Designing a nanobody against an Ignicoccus histidine kinase

This site on a histidine kinase from Ignicoccus posed a problem of mixed chemistry. Its helices and loops placed alanine, leucine and tyrosine side chains close to charged ones, so a binder had to cover nonpolar surface while leaving the polar groups either solvated or paired. All structures and effects described here were computed rather than measured, with each outcome resting on a model's assessment of the predicted interface.

The target sequence was: MSSVEKYFGRERLIISIDGDATLGEAAERMHENAIGALLVTAEGGKVVGLITERDIIAALALGADPSRAKVKYYMTPWSEVITITPDVTVEEALKMMLDNGVRHLVVVQGNRVLGILSMRDLCAALMSS

The starting nanobody was: QVQLVESGGGLVQPRGSLRLSCAASGFTFPAKFMSWYRQAPGKEREMVSTILILVDETNYSDSVKGRFTISRDNAKNTVYLHMNSLKPEDTAVYYCNAYFGSGNPWGQGTQVTVSS

Here is the predicted structure of the unmutated complex.
Amino acid sequence: MSSVEKYFGRERLIISIDGDATLGEAAERMHENAIGALLVTAEGGKVVGLITERDIIAALALGADPSRAKVKYYMTPWSEVITITPDVTVEEALKMMLDNGVRHLVVVQGNRVLGILSMRDLCAALMSS
Amino acid sequence: QVQLVESGGGLVQPRGSLRLSCAASGFTFPAKFMSWYRQAPGKEREMVSTILILVDETNYSDSVKGRFTISRDNAKNTVYLHMNSLKPEDTAVYYCNAYFGSGNPWGQGTQVTVSS
Repeated sequence: MSSVEKYFGRERLIISIDGDATLGEAAERMHENAIGALLVTAEGGKVVGLITERDIIAALALGADPSRAKVKYYMTPWSEVITITPDVTVEEALKMMLDNGVRHLVVVQGNRVLGILSMRDLCAALMSS
Repeated sequence: QVQLVESGGGLVQPRGSLRLSCAASGFTFPAKFMSWYRQAPGKEREMVSTILILVDETNYSDSVKGRFTISRDNAKNTVYLHMNSLKPEDTAVYYCNAYFGSGNPWGQGTQVTVSS
């Protein structure tokens, strides 16, 4: 039984973006880092939410201007973000993604955010076991 | 399961008014955006108006600016489209759409007919 903990056995870079950044800046950061989700931060580095590729696409489809629209208005607020702990199994995490219609989960331990897991991460883990 | 139900459509004379309603149910968290679209016979579905729920920011297509107003009632999870100064070219089926992050369901639509 493989847990998601192994993705945090070495330091994992957490990619974030300020809530006052634009959707265009968020898309650029996702592209540059080949990732589909960013933690959203406010003053002092406080995590306030999560923004995904799907959120950006939805905003653009409704006519948002990516050079002006702000991340904080399109993100999932932290209170609504689906989180897991590192001891959750890969299979359990994947089921949570499918059941909730999401492709990313935020991993937390206590009050500390450890990182973001993608569906691709989970599929890779299943293929290697 | 999220469901969207539109109501308030009907037959109206030119320069008349209507209010459409879209009631949302079956969700855990509120929508991030809610939108009205319309589709006239033989035409593509087009966006009419959108409201960003978190900040109450609204957007309108050029064809309806100044005539239509989108608003919401958080207590009833309902979005309204107030249509004034209606024209025959506003005749269409009006659809409600909502984005929840995990999905973007559509309503079944409500017919608005403006006589010529």

Numbering ran sequentially along each chain, without an antibody scheme. In the starting model, the binder's CDR1 reached from target L62 to E80, CDR2 lay over target L62, Y73, Y74 and P77, and CDR3 met the target helix carrying R54 and D55. This design served as the first lead.

The first candidate carried S35G, at a CDR1 serine that only grazed target L62. Predicted affinity diminished relative to the start, and the model could not place the binder reliably. So light a contact hardly explained the loss, although glycine may have loosened the strand supporting the loop.

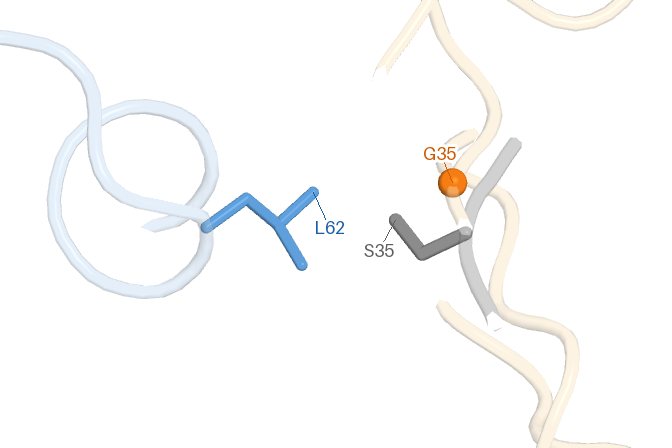
S35G beside target L62, with the old side chain in gray, the new residue in orange and the target in blue. Only one of the repeated predictions is pictured each time, with dashes for its possible hydrogen bonds; a bond that most other predictions lack is treated as absent in the text.

L54A shortened a CDR2 leucine that rested against target P77. Modeling suggested that the binder gained affinity, and this candidate became the current lead. A54 brushed target Y73, while binder K32 and N59 gained hydrogen bonds to the backbone of target Y74 and L62, respectively. Binder S102 lost its backbone hydrogen bond to target R54. The smaller side chain probably let the binder settle a little differently.

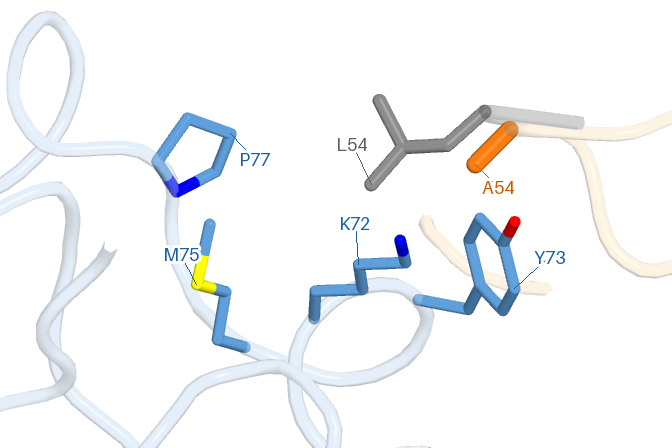
L54A with target K72, Y73, M75 and P77.

Y99F removed the hydroxyl from a CDR3 tyrosine that lay against target R54, D55 and A58, hydrogen bonding to the backbone of R54 and D55 and to the D55 side chain. With this edit, affinity was expected to fall far below that of the current lead. No dependable binding mode emerged. Since the ring remained, the hydroxyl was the likely key, satisfying polar groups that phenylalanine would merely cover.

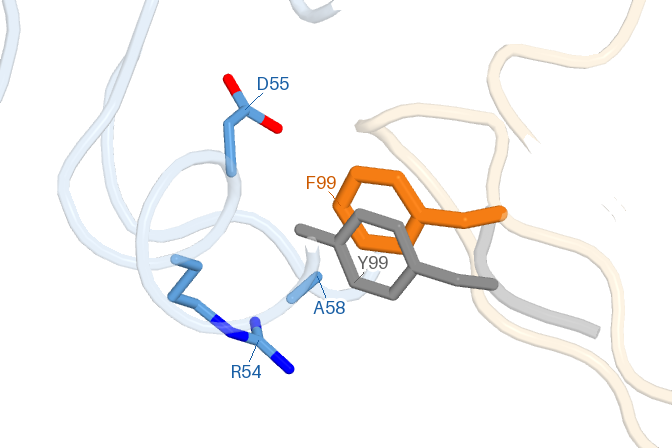
Y99F with target R54, D55 and A58.

F29W+Y99D changed the same tyrosine along with a CDR1 phenylalanine that leaned on target E80. Predicted affinity was greatly diminished, and the binder's placement became uncertain. Aspartate would lack tyrosine's reach and bring negative charge toward target D55, but the effects of the two edits could not be separated.

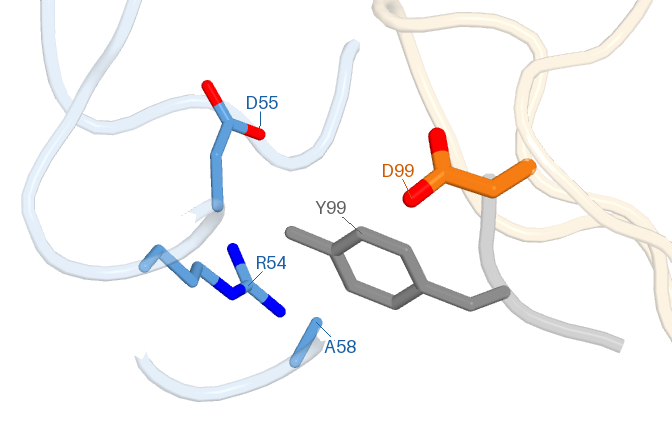
Y99D with target R54, D55 and A58.

F33K+S35N+N59D altered the binder around target L62. F33 in CDR1 had covered target A58, A59, L62 and Y74, S35 had grazed L62, and N59 in CDR2 had bonded to its backbone. Modeling suggested a large loss of affinity and gave no settled complex. Burying lysine in a nonpolar patch was a plausible cause, though either accompanying edit could have contributed.

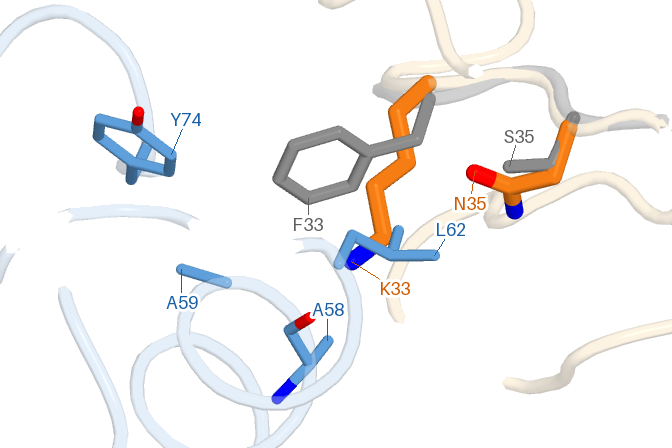
F33K+S35N laid onto the earlier design's pose, with target A58, A59, L62 and Y74.

L52E replaced a CDR2 leucine that sat against target Y74. A binder carrying it was expected to bind far more weakly than the current lead, and its orientation was unresolved. Glutamate probably gave up water near the aromatic ring without finding a compensating partner.

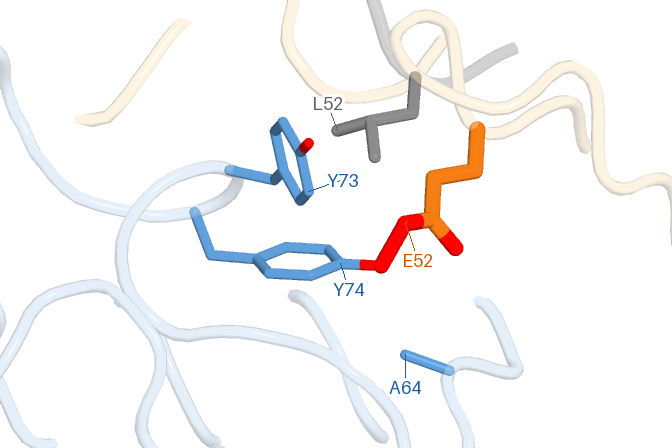
L52E with target A64, Y73 and Y74.

F33D changed only the ring that covered target A58, A59, L62 and Y74. Computed affinity dropped sharply, leaving no reliable contacts to inspect. A short, charged side chain presumably could neither fill that space nor tolerate burial there.

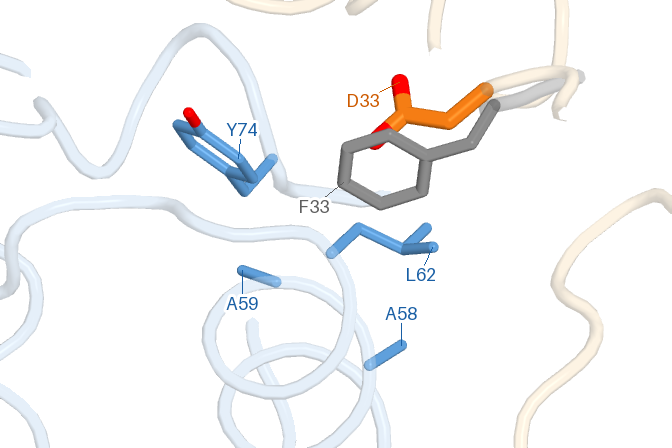
F33D laid onto the earlier design's pose, with target A58, A59, L62 and Y74.

K32F+F33I replaced that ring and its CDR1 neighbour. K32 had formed a salt bridge with target D55, hydrogen bonded to the Y74 backbone, and both bonded to and rested against T76. Modeling suggested that the binder lost much of its affinity, with no clear docking position. Phenylalanine could supply none of lysine's polar bonds, and isoleucine lacked a flat face, so either edit might have been responsible.

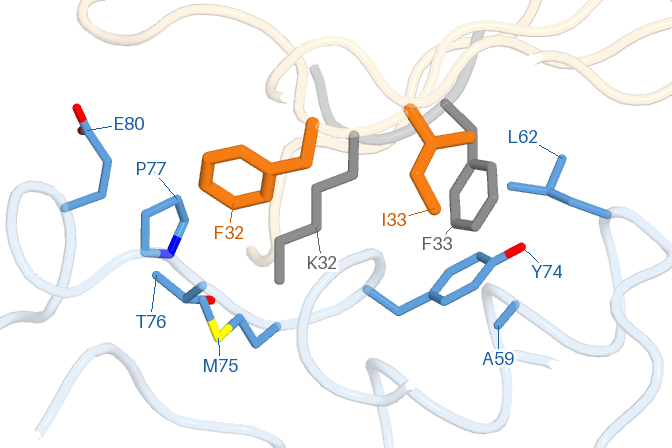
K32F+F33I with target A59, L62, Y74, T76 and nearby residues.

F29L+S35Q+V55I changed the binder's contact with target E80, its light touch on L62, and a CDR2 valine lying against target Y73. With these edits, affinity was predicted to fall steeply, and the complex was poorly defined. Glutamine may have crowded the space around binder position 35, but this candidate did not isolate it.

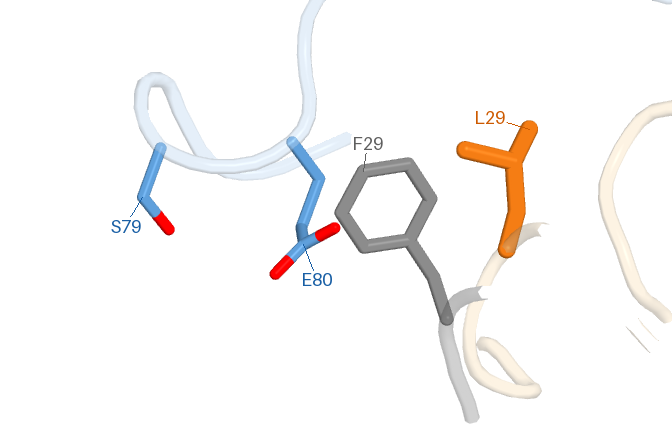
F29L with target S79 and E80.

P30N+S102E replaced a CDR1 proline that skimmed target E80 and a CDR3 serine that met target G101. Predicted affinity diminished, so the L54A design remained the current lead. Without a trustworthy arrangement the cause was unclear, though a more flexible CDR1 or a poorly accommodated glutamate seemed possible.

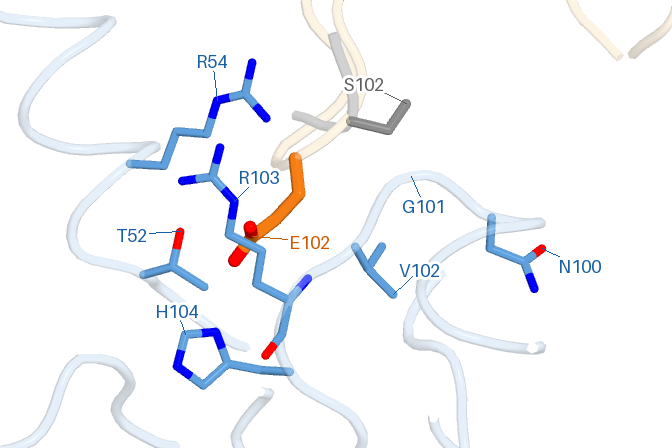
S102E with target T52, R54 and the stretch from N100 to H104.

V55S+E57W+S102A changed the valine against target Y73, a CDR2 glutamate with no consistent partner, and the serine against target G101. Modeling suggested a gain in affinity, and all three edits joined L54A in the current lead. S55 kept the Y73 contact, W57 lay across target G63 and A64, and A102 lightly touched target R54, N100, G101 and V102. A broad indole would suit the exposed surface of a glycine-alanine loop, which made W57 an attractive explanation, but the gain belonged to the set.

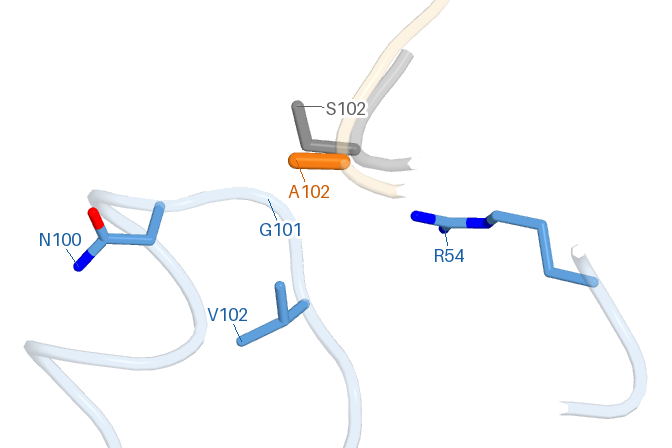
S102A with target R54, N100, G101 and V102.

F29S+P30S put serines at the two CDR1 positions facing target E80, where the phenylalanine had made close contact and the proline only a glancing one. With this pair, affinity was expected to rise, and both edits were carried into the current lead. S29 still met E80 and S30 still grazed it, so the contacts did not explain the gain. Small polar residues may simply have suited this charged edge better.

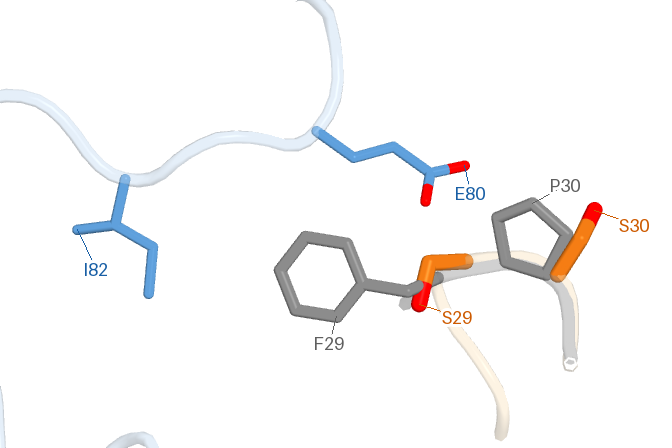
F29S+P30S with target E80 and I82.

S29D+F33W+Y99G altered the new serine beside target E80, the ring now covering target A59, L62 and Y74, and the tyrosine bonded to target R54 and D55. Predicted affinity fell far below that of the current lead, and no convincing complex formed in the model. Loss of the tyrosine's bonds was a likely contributor, perhaps compounded by repulsion from E80 and the bulk of tryptophan.

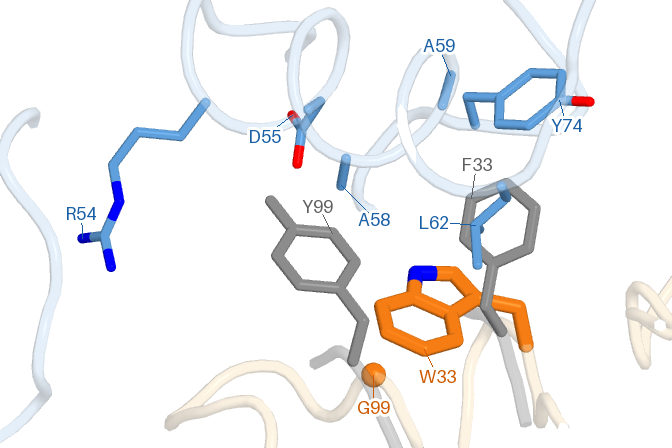
F33W+Y99G with target R54, D55, A58, A59, L62 and Y74.

F33G removed the side chain that covered target A59, L62 and Y74. Modeling suggested a severe loss of affinity and could not settle the binder's position. Because glycine added no charge, this result implied that the ring's packing mattered in itself, although extra backbone freedom may also have hurt.

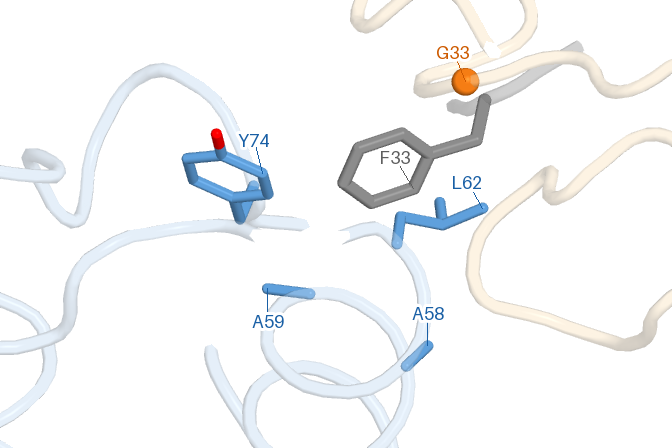
F33G with target A58, A59, L62 and Y74.

F33Y+L52W+Y99W enlarged that same ring, the leucine now touching target Y73 and Y74, and the tyrosine at target R54, D55 and A58. A binder with all three was expected to bind much more weakly, and its placement was unreliable. The larger groups may have overfilled the interface, and tryptophan was unlikely to reproduce the bonds of the tyrosine hydroxyl.

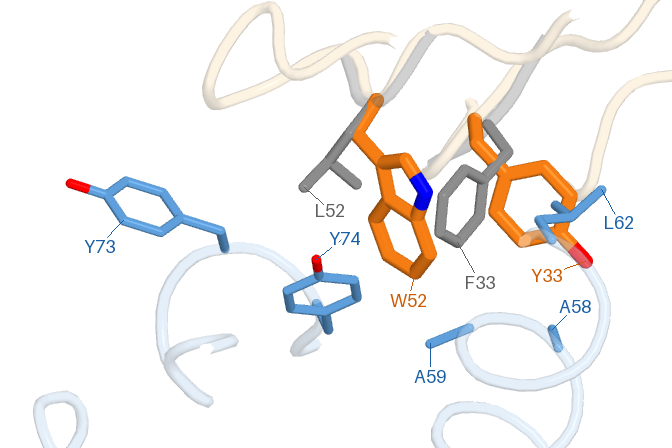
F33Y+L52W laid onto the earlier design's pose, with target A58, A59, L62, Y73 and Y74.

K32F+Y99N replaced the lysine and tyrosine that both engaged target D55. Computed affinity was much diminished against the current lead, with no well-defined interface. The polar network around D55 was probably disrupted, though each edit's share remained unknown.

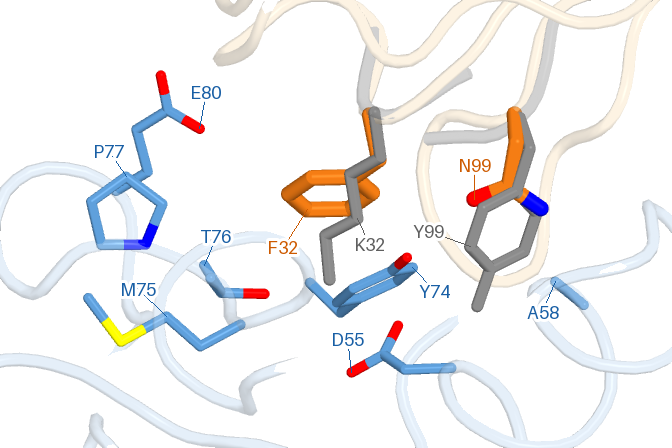
K32F+Y99N laid onto the earlier design's pose, with target D55, A58, Y74, T76 and nearby residues.

The best design overall carried F29S+P30S+L54A+V55S+E57W+S102A. Its predicted affinity was far better than that of the starting nanobody, and its interface was modelled with confidence.

Its sequence was: QVQLVESGGGLVQPRGSLRLSCAASGFTSSAKFMSWYRQAPGKEREMVSTILIASDWTNYSDSVKGRFTISRDNAKNTVYLHMNSLKPEDTAVYYCNAYFGAGNPWGQGTQVTVSS

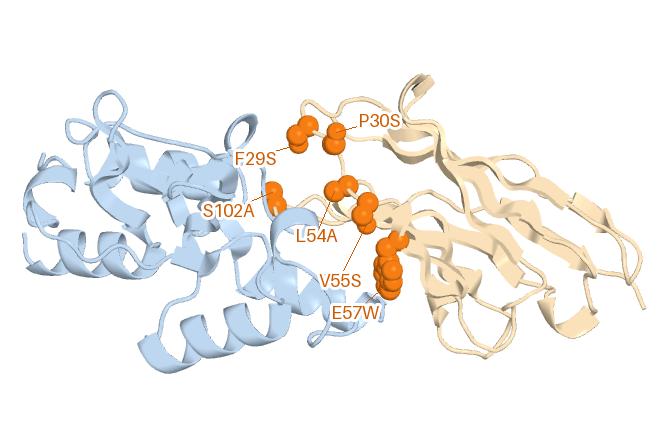
The final complex, with the target in pale blue, the binder in pale orange and the side chains that differ from the start as orange spheres.

The predictions favored a binder with precise polar contacts beside a snug nonpolar core. Binder position 99 called for tyrosine, with its hydroxyl at target R54 and D55. Lysine at 32 linked target D55, Y74 and T76, although it was never edited alone. Phenylalanine at 33 and leucine at 52 covered the patch formed by target A59, L62, Y73 and Y74. Binder T50 and N59 added contacts at target L62, and the backbone of binder G101 bonded to target R54.

Around that core, the predictions favored alanine at binder position 54, serines at 29 and 30 as a pair, and tryptophan at 57 together with small residues at 55 and 102. They argued against removing the hydroxyl at 99, putting acidic residues at 33 or 52, placing glycine at 33 or 35, and enlarging several core side chains at once.